User: A tryptophan in the site on this DUF937 domain-containing protein offers its backbone to a lysine of an 89-residue minibinder.

The target sequence: MDLRDAFGDGTGLLDQVVALIRRDGLMDLIGGLNQVGADDQTTSWMGPGANEPVSADRVRDALGPTRSQEIATALGVSTDDVAAGMARLLPLVVDRLTPDGTYPDDERLDSTDLSDIDLVALLGPG

The starting binder: SEEQEAKLEEIAELLKEIIALNRKRREKLGEDEEEVEEFKEYEFIFFKLIIKYKHLYRAAQDPEADPKVVKEELEELIKEMKELIKALQ

Predicted complex (target, then binder):
């Protein structure tokens, strides 16, 4: 699936993911994913080694209908697109927010350099 | 070093134990607000230990890191993970 049609260069989606984490907290997002059975995946993102992928269905279940629709409306995409896009982005974003052995606060969220994420490649086909 | 690798392997096993314990606790978790808050507090402690593990794993491979400091921090992480396991049982 090529998500470039939905998200373009991906900066809007990245902004929405960061805004969600700032509003609700990283712990809420990770805890919600763990609640729906993605605890191996989230552990891999916060820990060493390769990041395990998460399914769009797990992301949809963790977000719930309200948050999914809010992001979809903000970006002009479907909730299916939101779930798929976030499933691709979350492993890298969480990994980048947890680099130095400390849990990120609002200052870390503002100061973390996410500009080197190749959003075009991440959201492209395949 | 062999000693650092052994400690990192021990941490990986402790991490698997905590995941299994948290899954079991999550299955038993009801709607009592006090129990839910306690679960979240321990889950937060676990998240911090995972992130510390990532840091130390990278530090163990960094030639500029002081190996004595890395060893001491690995030992402390093992101790903290064992204390968490005890608390989750």
């Amino acid at each position: 699936m090529d998500l470039r049609d939905a998200f373009g260069d991906g900066t809007g989606l990245l902004d929405q993911v960061v805004a969600l984490i700032r509003r609700d907290g990283l712990m809420d997002l990770i805890g919600g994913l763990n609640q729906v059975g993605a605890d191996d995946q989230t552990t891999s993102w916060m820990g060493p080694g390769a990041n395990e992928p998460v399914s769009a269905d797990r992301v949809r279940d963790a977000l719930g209908p309200t948050r999914s629709q809010e992001i979809a409306t903000a970006l002009g995409v479907s909730t299916d697109d939101v779930a798929a896009g976030m499933a691709r982005l979350l492993p890298l974003v969480v990994d980048r927010l947890t680099p130095d052995g400390t849990y990120p606060d609002d200052e870390r969220l503002d100061s973390t350099d996410l500009s080197d994420i190749d959003l075009v490649a991440l959201l492209g086909p395949g | 070093s062999e000693e650092q690798e052994a400690k990192l392997e021990e941490i990986a096993e402790l991490l698997k134990e905590i995941i299994a314990l948290n899954r079991k606790r999550r299955e038993k978790l009801g709607e009592d607000e006090e129990e839910v808050e306690e679960f979240k507090e321990y889950e937060f402690i676990f998240f911090k230990l995972i992130i510390k593990y990532k840091h130390l794993y990278r530090a163990a491979q960094d030639p500029e890191a002081d190996p004595k400091v890395v060893k001491e921090e690995l030992e402390e992480l093992i101790k903290e993970m064992k204390e968490l396991i005890k608390a989750l049982q």

How should I read the trials?

Expert: Each is compared with the parent sequence, the best design so far. All structures and binding changes come from a computational model of the interface, not from measurement.

User: The first trial combines p.Arg26Lys, p.Lys48Phe and p.Lys52Arg. In the binder's first helix, Arg26 lies against target Asn34 and Gln35 and pairs with Asp39; in its second, Lys48 and Lys52 make little contact. Are the swaps worth keeping?

Expert: No, predicted binding declines sharply. Binder Phe48 reaches target Gly101, Thr102 and Tyr103, but Lys26 loses the salt bridge and neighboring contacts slip. No single swap can be blamed.

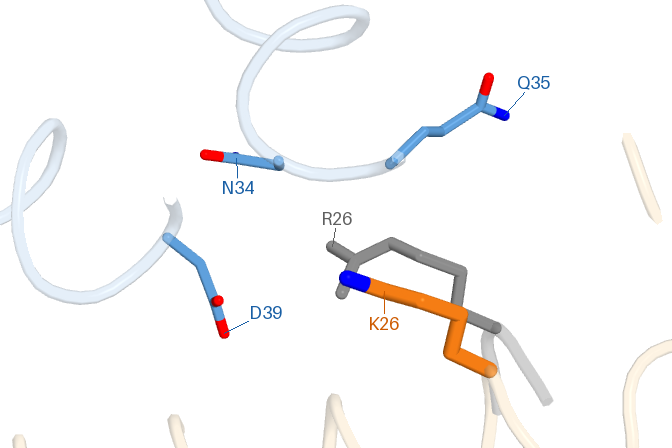
p.Arg26Lys beside target Asn34, Gln35 and Asp39, with the old side chain gray, the new orange and target residues blue. Dashes in these pictures mark polar contacts in a single prediction; only those that persist from model to model count as bonds in the text.

User: Next come p.Ile51Phe, p.Lys52Tyr and p.Lys54Glu. Binder Ile51 rests on target Met46, Thr98, Gly101 and Thr102. Binder Lys54 hydrogen-bonds to the backbone of target Trp45, Met46, Asp95 and Thr98, and salt-bridges Asp95. Tighter or looser?

Expert: Far looser, the model predicts, and it finds no reliable placement. Glutamate would plausibly be repelled by those backbone oxygens and the aspartate, though the other swaps may contribute.

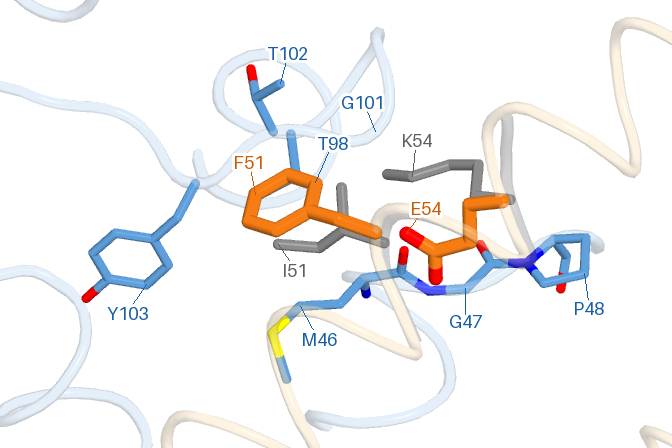
p.Lys54Glu and p.Ile51Phe overlaid on the parent's pose, near target Met46, Pro48, Thr98 and Tyr103.

User: What would you expect from p.Lys54Arg alone, in that same cluster?

Expert: Probably no real change in predicted affinity, so the parent sequence stays. Arginine keeps the salt bridge and most backbone bonds, suggesting that either positive side chain fits.

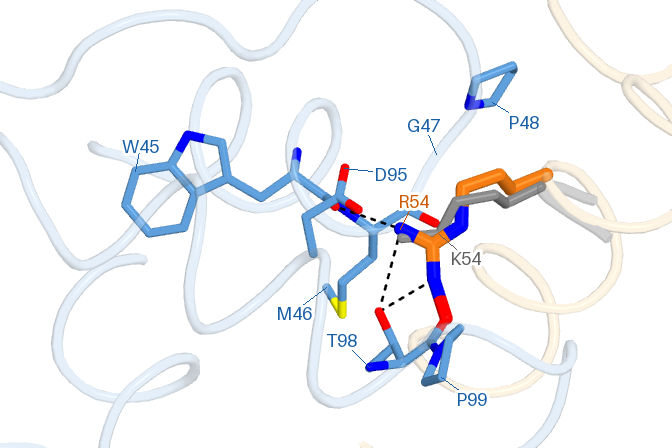
p.Lys54Arg among target Trp45, Met46, Asp95 and Thr98.

User: Take p.Arg23Asn, p.Phe47His and p.Tyr53Glu. Binder Arg23 pairs with target Asp39 and Asp40, binder Phe47 covers target Met27, Ile30 and Met46, and binder Tyr53 leans on target Pro48. Does this variant bind more or less avidly?

Expert: Much less avidly in the prediction, with no trustworthy pose. Removing a positive charge while making two nonpolar contacts polar could explain it.

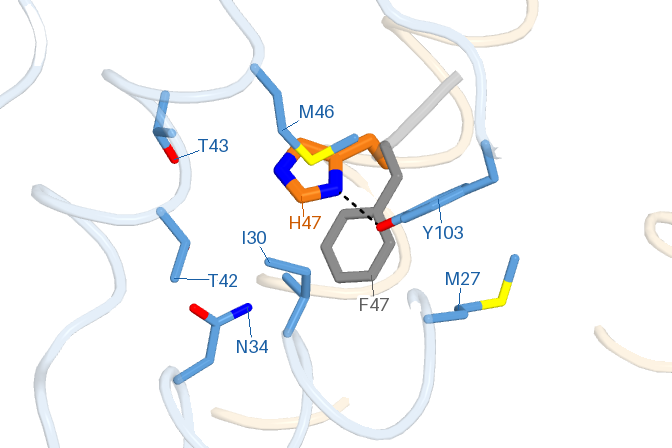
p.Phe47His near target Met27, Ile30, Met46 and Tyr103.

User: Suppose p.Arg23Lys, p.Lys52Met and p.Tyr57His go in. Binder Arg23 has those two salt bridges, Lys52 grazes target Gly101, and binder Tyr57 sits on target Pro48. What happens?

Expert: Binding is expected to improve, and all three enter the parent sequence. Binder Lys23 pairs with target Asp40, Met52 and His57 keep their predecessors' contacts, and binder Arg26 gains a bond to target Asn34's backbone. That bond may help, but no swap is isolated.

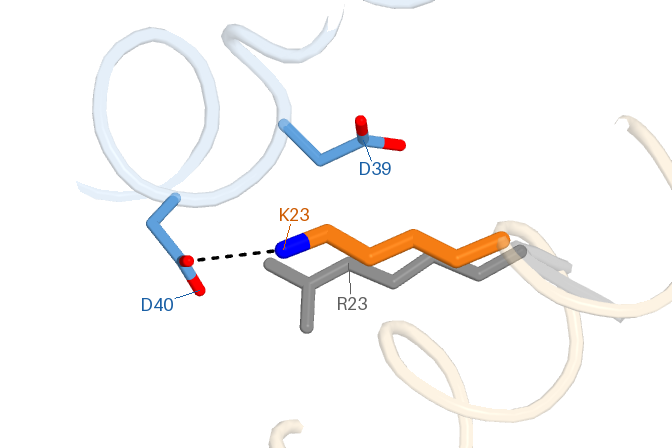
p.Arg23Lys beside target Asp39 and Asp40.

User: Would p.Tyr53Trp, enlarging the binder ring on target Pro48, be worth adopting?

Expert: No, computed binding declines. Tryptophan still meets the proline, but binder Lys23 loses its salt bridge to target Asp40. Perhaps the larger ring shifts how the binder sits.

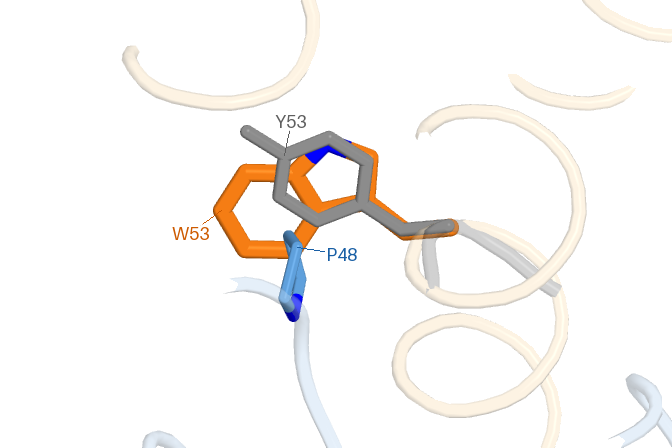
p.Tyr53Trp against target Pro48.

User: Now p.Glu43Asp, p.Phe44Leu and p.Arg58Leu. Binder Glu43 hydrogen-bonds to target Asn34, binder Phe44 contacts target Met27 and Tyr103, and binder Arg58 pairs with target Asp100. Is the variant tighter or looser?

Expert: Much looser, by prediction. Leu44 keeps both partners, but the binder's shorter Asp43 loses the hydrogen bond and Leu58 the salt bridge. Those polar losses may add up.

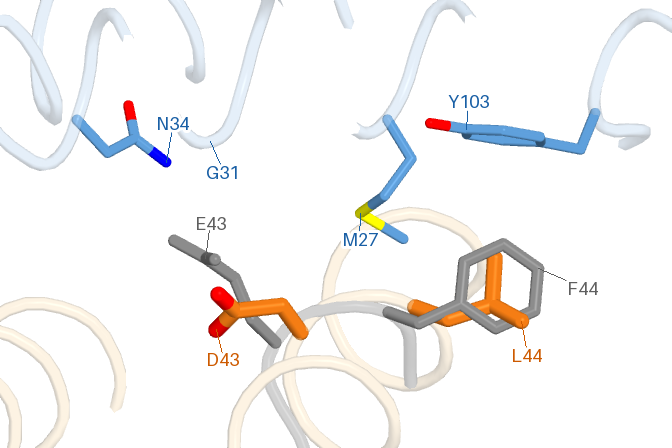
p.Phe44Leu and p.Glu43Asp near target Met27, Asn34 and Tyr103.

User: What should p.Arg26Lys, p.Met52Ser and p.Arg58His do to affinity? The binder arginines hold target Asn34, Gln35, Asp39 and Asp100, while Met52 only brushes target Gly101.

Expert: They are predicted to weaken it greatly. Binder Lys26 keeps the backbone bond and salt bridge but stops packing on target Asn34 and Gln35, and binder His58 leaves target Asp100. Charge alone may not replace arginine's broad, flat tip, though the swaps are confounded.

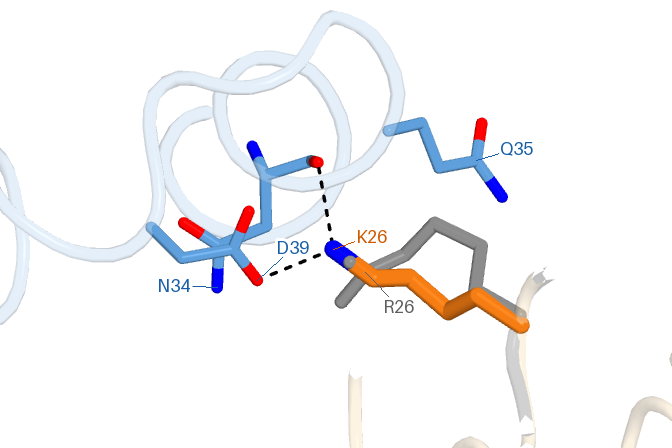
p.Arg26Lys facing target Asn34, Gln35 and Asp39.

User: Consider p.Lys40Asn, p.Glu43Gln and p.Lys54Arg. Binder Lys40 skims target Met27, binder Glu43 bonds to target Asn34 near the like-charged Asp39, and binder Lys54 fills its backbone cluster. More avid or less?

Expert: Less avid, as modelled. Binder Gln43 makes no lasting contact, while Arg54 keeps most bonds. Since that arginine is neutral alone in the earlier parent, the lost bond to target Asn34 is a reasonable suspect.

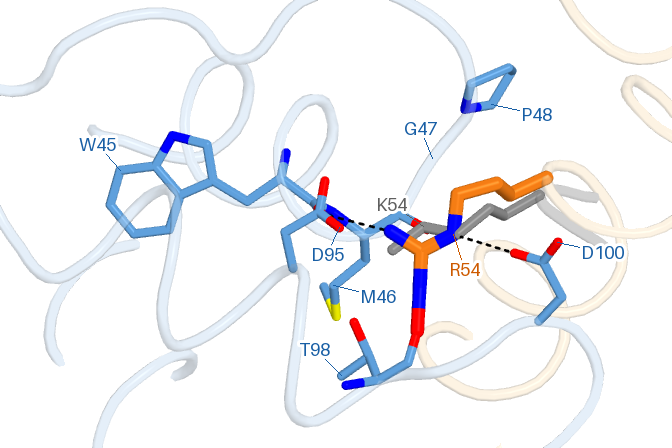
p.Lys54Arg surrounded by target Trp45, Met46, Asp95 and Thr98.

User: Suppose p.Glu31Thr is introduced, in a binder loop with no stable target contact?

Expert: Little change in binding is expected, and it is not kept. Threonine also stays clear of the target.

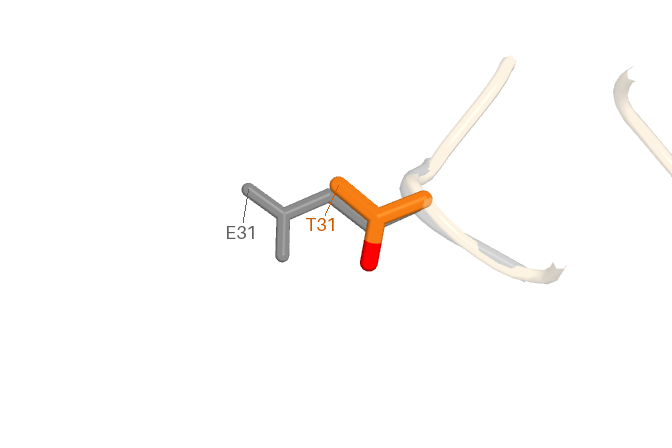
p.Glu31Thr, with no target residue close enough to draw.

User: Is p.Arg26Phe worth keeping, given the arginine's hold on target Asn34, Gln35 and Asp39?

Expert: No, predicted binding falls steeply. The ring keeps only target Gln35. It can supply neither a hydrogen bond nor a charge, which likely accounts for the loss.

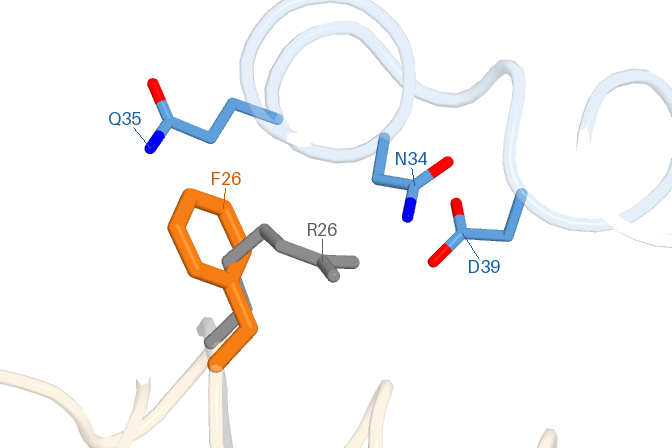
p.Arg26Phe beside target Asn34, Gln35 and Asp39.

User: Binder Ile50 nestles against target Thr43 and Met46. Is p.Ile50Gln tighter or looser?

Expert: Looser, in the model. Glutamine retains only the methionine contact, and binder Arg26 and Lys54 each lose a backbone bond, despite some new contacts elsewhere. A branched nonpolar side chain seems to seat the helix better.

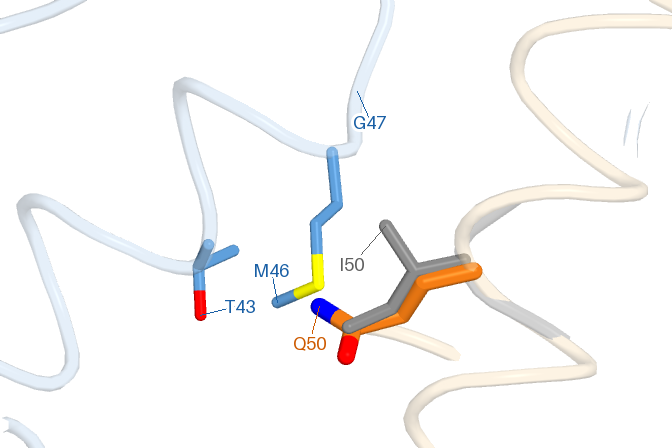
p.Ile50Gln near target Thr43, Met46 and Gly47.

User: What do you expect from p.Ile50Tyr, p.Ile51Leu and p.Lys54Tyr? These replace the binder's contact with target Thr43 and Met46, its contact with the target loop from Thr98 to Tyr103, and its lysine in the backbone cluster.

Expert: They are predicted to weaken binding greatly, and no dependable pose emerges. Two bulky rings may crowd the interface, and tyrosine lacks the charge that pairs with target Asp95.

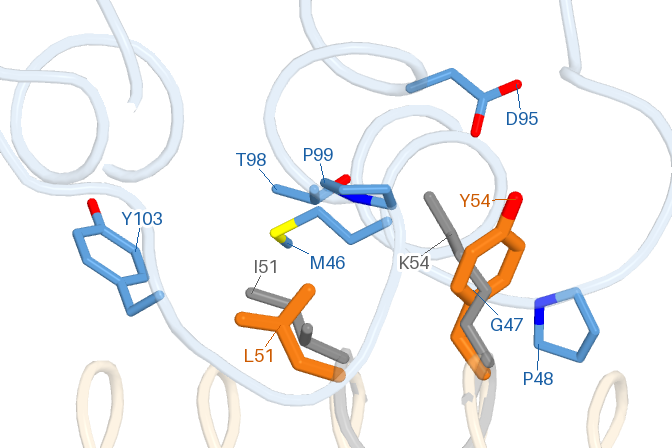
p.Lys54Tyr and p.Ile51Leu overlaid on the parent's pose, near target Met46, Asp95, Thr98 and Tyr103.

User: Does p.Arg26Ala, trimming the side chain that meets target Asn34, Gln35 and Asp39, bind more or less avidly?

Expert: Far less avidly, according to the prediction. Alanine makes no steady contact. With phenylalanine also costly, the arginine's polar interactions appear central.

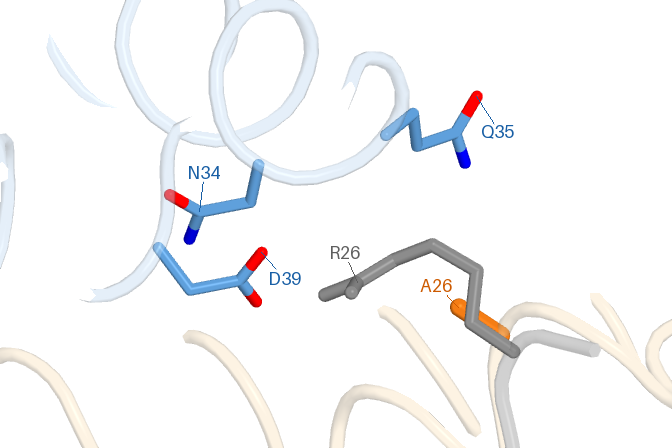
p.Arg26Ala opposite target Asn34, Gln35 and Asp39.

User: Suppose p.Phe47Val is made, where the binder ring now touches target Met27, Ile30, Met46 and Tyr103?

Expert: Modelled binding improves, and valine joins the parent sequence. It gives up target Ile30 but keeps the other three. The contacts don't explain the gain; a smaller nonpolar group may simply fit with less strain.

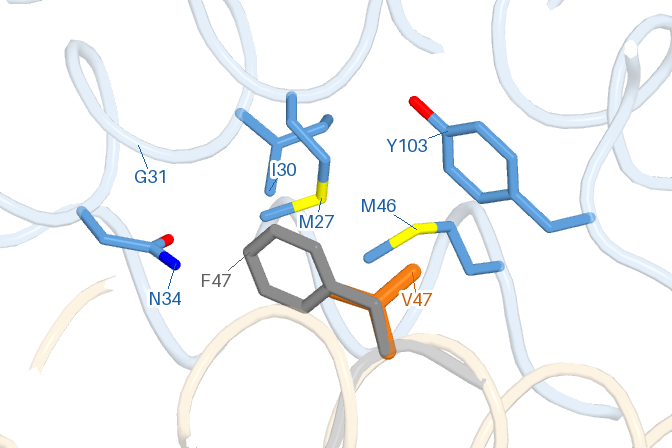
p.Phe47Val among target Met27, Ile30, Met46 and Tyr103.

User: Would p.Leu15Phe, p.Ile50Thr and p.Lys54Tyr be worth adopting? Binder Leu15 and Ile50 both rest on target Thr43, and binder Lys54 pairs with target Asp95 amid its backbone bonds.

Expert: No, computed binding drops heavily, and the model cannot settle on a pose. Every variant without a positive charge at binder position 54 fares this way, although each carries other swaps too.

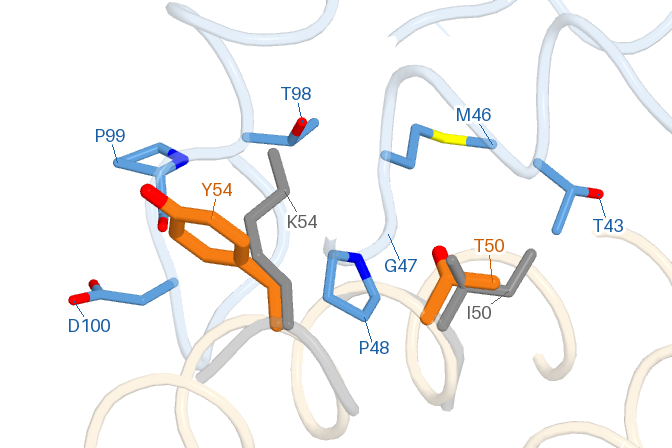
p.Lys54Tyr and p.Ile50Thr overlaid on the parent's pose, near target Thr43, Met46, Pro48 and Thr98.

User: Lys28, in the binder's first helix, has no lasting target contact. Is p.Lys28Asn tighter or looser?

Expert: Neither; predicted affinity roughly matches the parent sequence, which stays. Asparagine is also out of contact. Binder Glu43 loses its bond to target Asn34 without evident cost, so that bond may be dispensable.

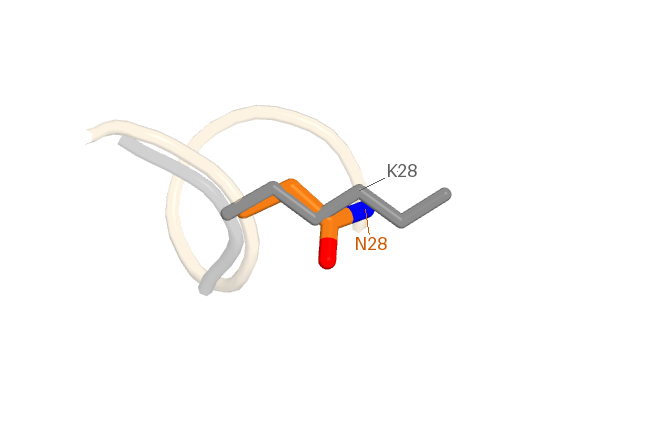
p.Lys28Asn, with no target residue near enough to show.

User: What would p.Tyr53Trp, over target Pro48, do now that the binder carries Val47?

Expert: It is expected to weaken binding, as before. Tryptophan keeps the proline contact, while binder Lys54 slips off target Pro99. The extra bulk seems to gain nothing and may disturb other contacts.

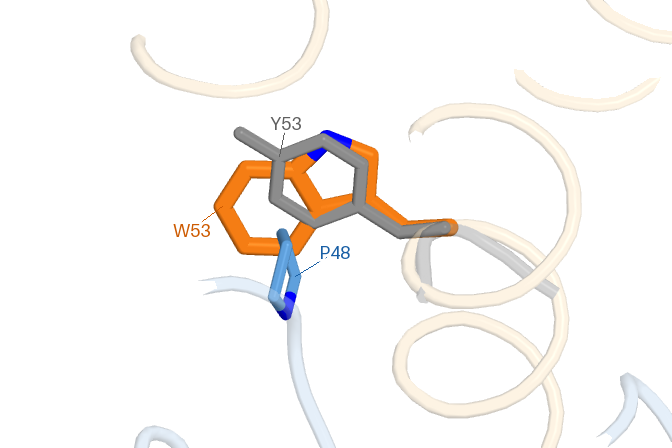
p.Tyr53Trp beside target Pro48.

User: Which design comes out best, and what does this target want?

Expert: The design with p.Arg23Lys, p.Phe47Val, p.Lys52Met and p.Tyr57His is predicted to bind far better than the start, with a confidently modelled interface.

Its sequence: SEEQEAKLEEIAELLKEIIALNKKRREKLGEDEEEVEEFKEYEFIFVKLIIMYKHLHRAAQDPEADPKVVKEELEELIKEMKELIKALQ

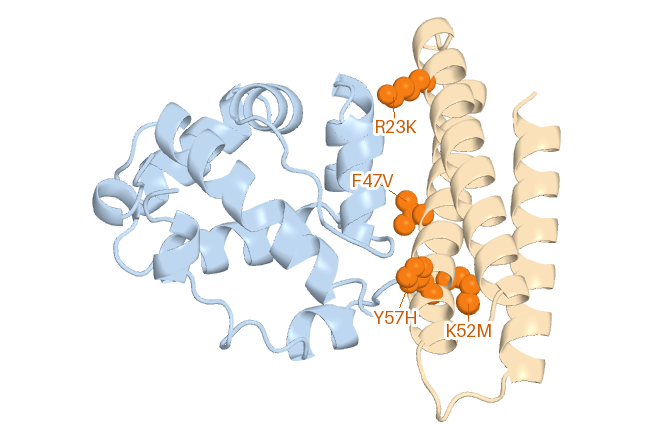
The final complex, with the target pale blue, the binder pale orange and the side chains changed from the start as orange spheres.

The predictions favor two positive anchors on the binder: Arg26 against target Asn34, Gln35 and Asp39, and lysine or arginine at position 54, facing target Asp95 and the backbone around Trp45 and Thr98. Binder Lys23 adds a salt bridge to target Asp40.

Between the anchors, they favor modest nonpolar side chains: binder Val47 on target Met27, Met46 and Tyr103, and binder Ile50 on target Thr43 and Met46. Binder Phe44 and Ile51 complete that surface, though neither is tested alone. Over target Pro48, tyrosine suits binder position 53.

They disfavor replacing binder Arg26, removing the positive charge at 54, making 50 polar or enlarging 53 to tryptophan. The swaps at binder positions 28 and 31, away from the target, make little predicted difference.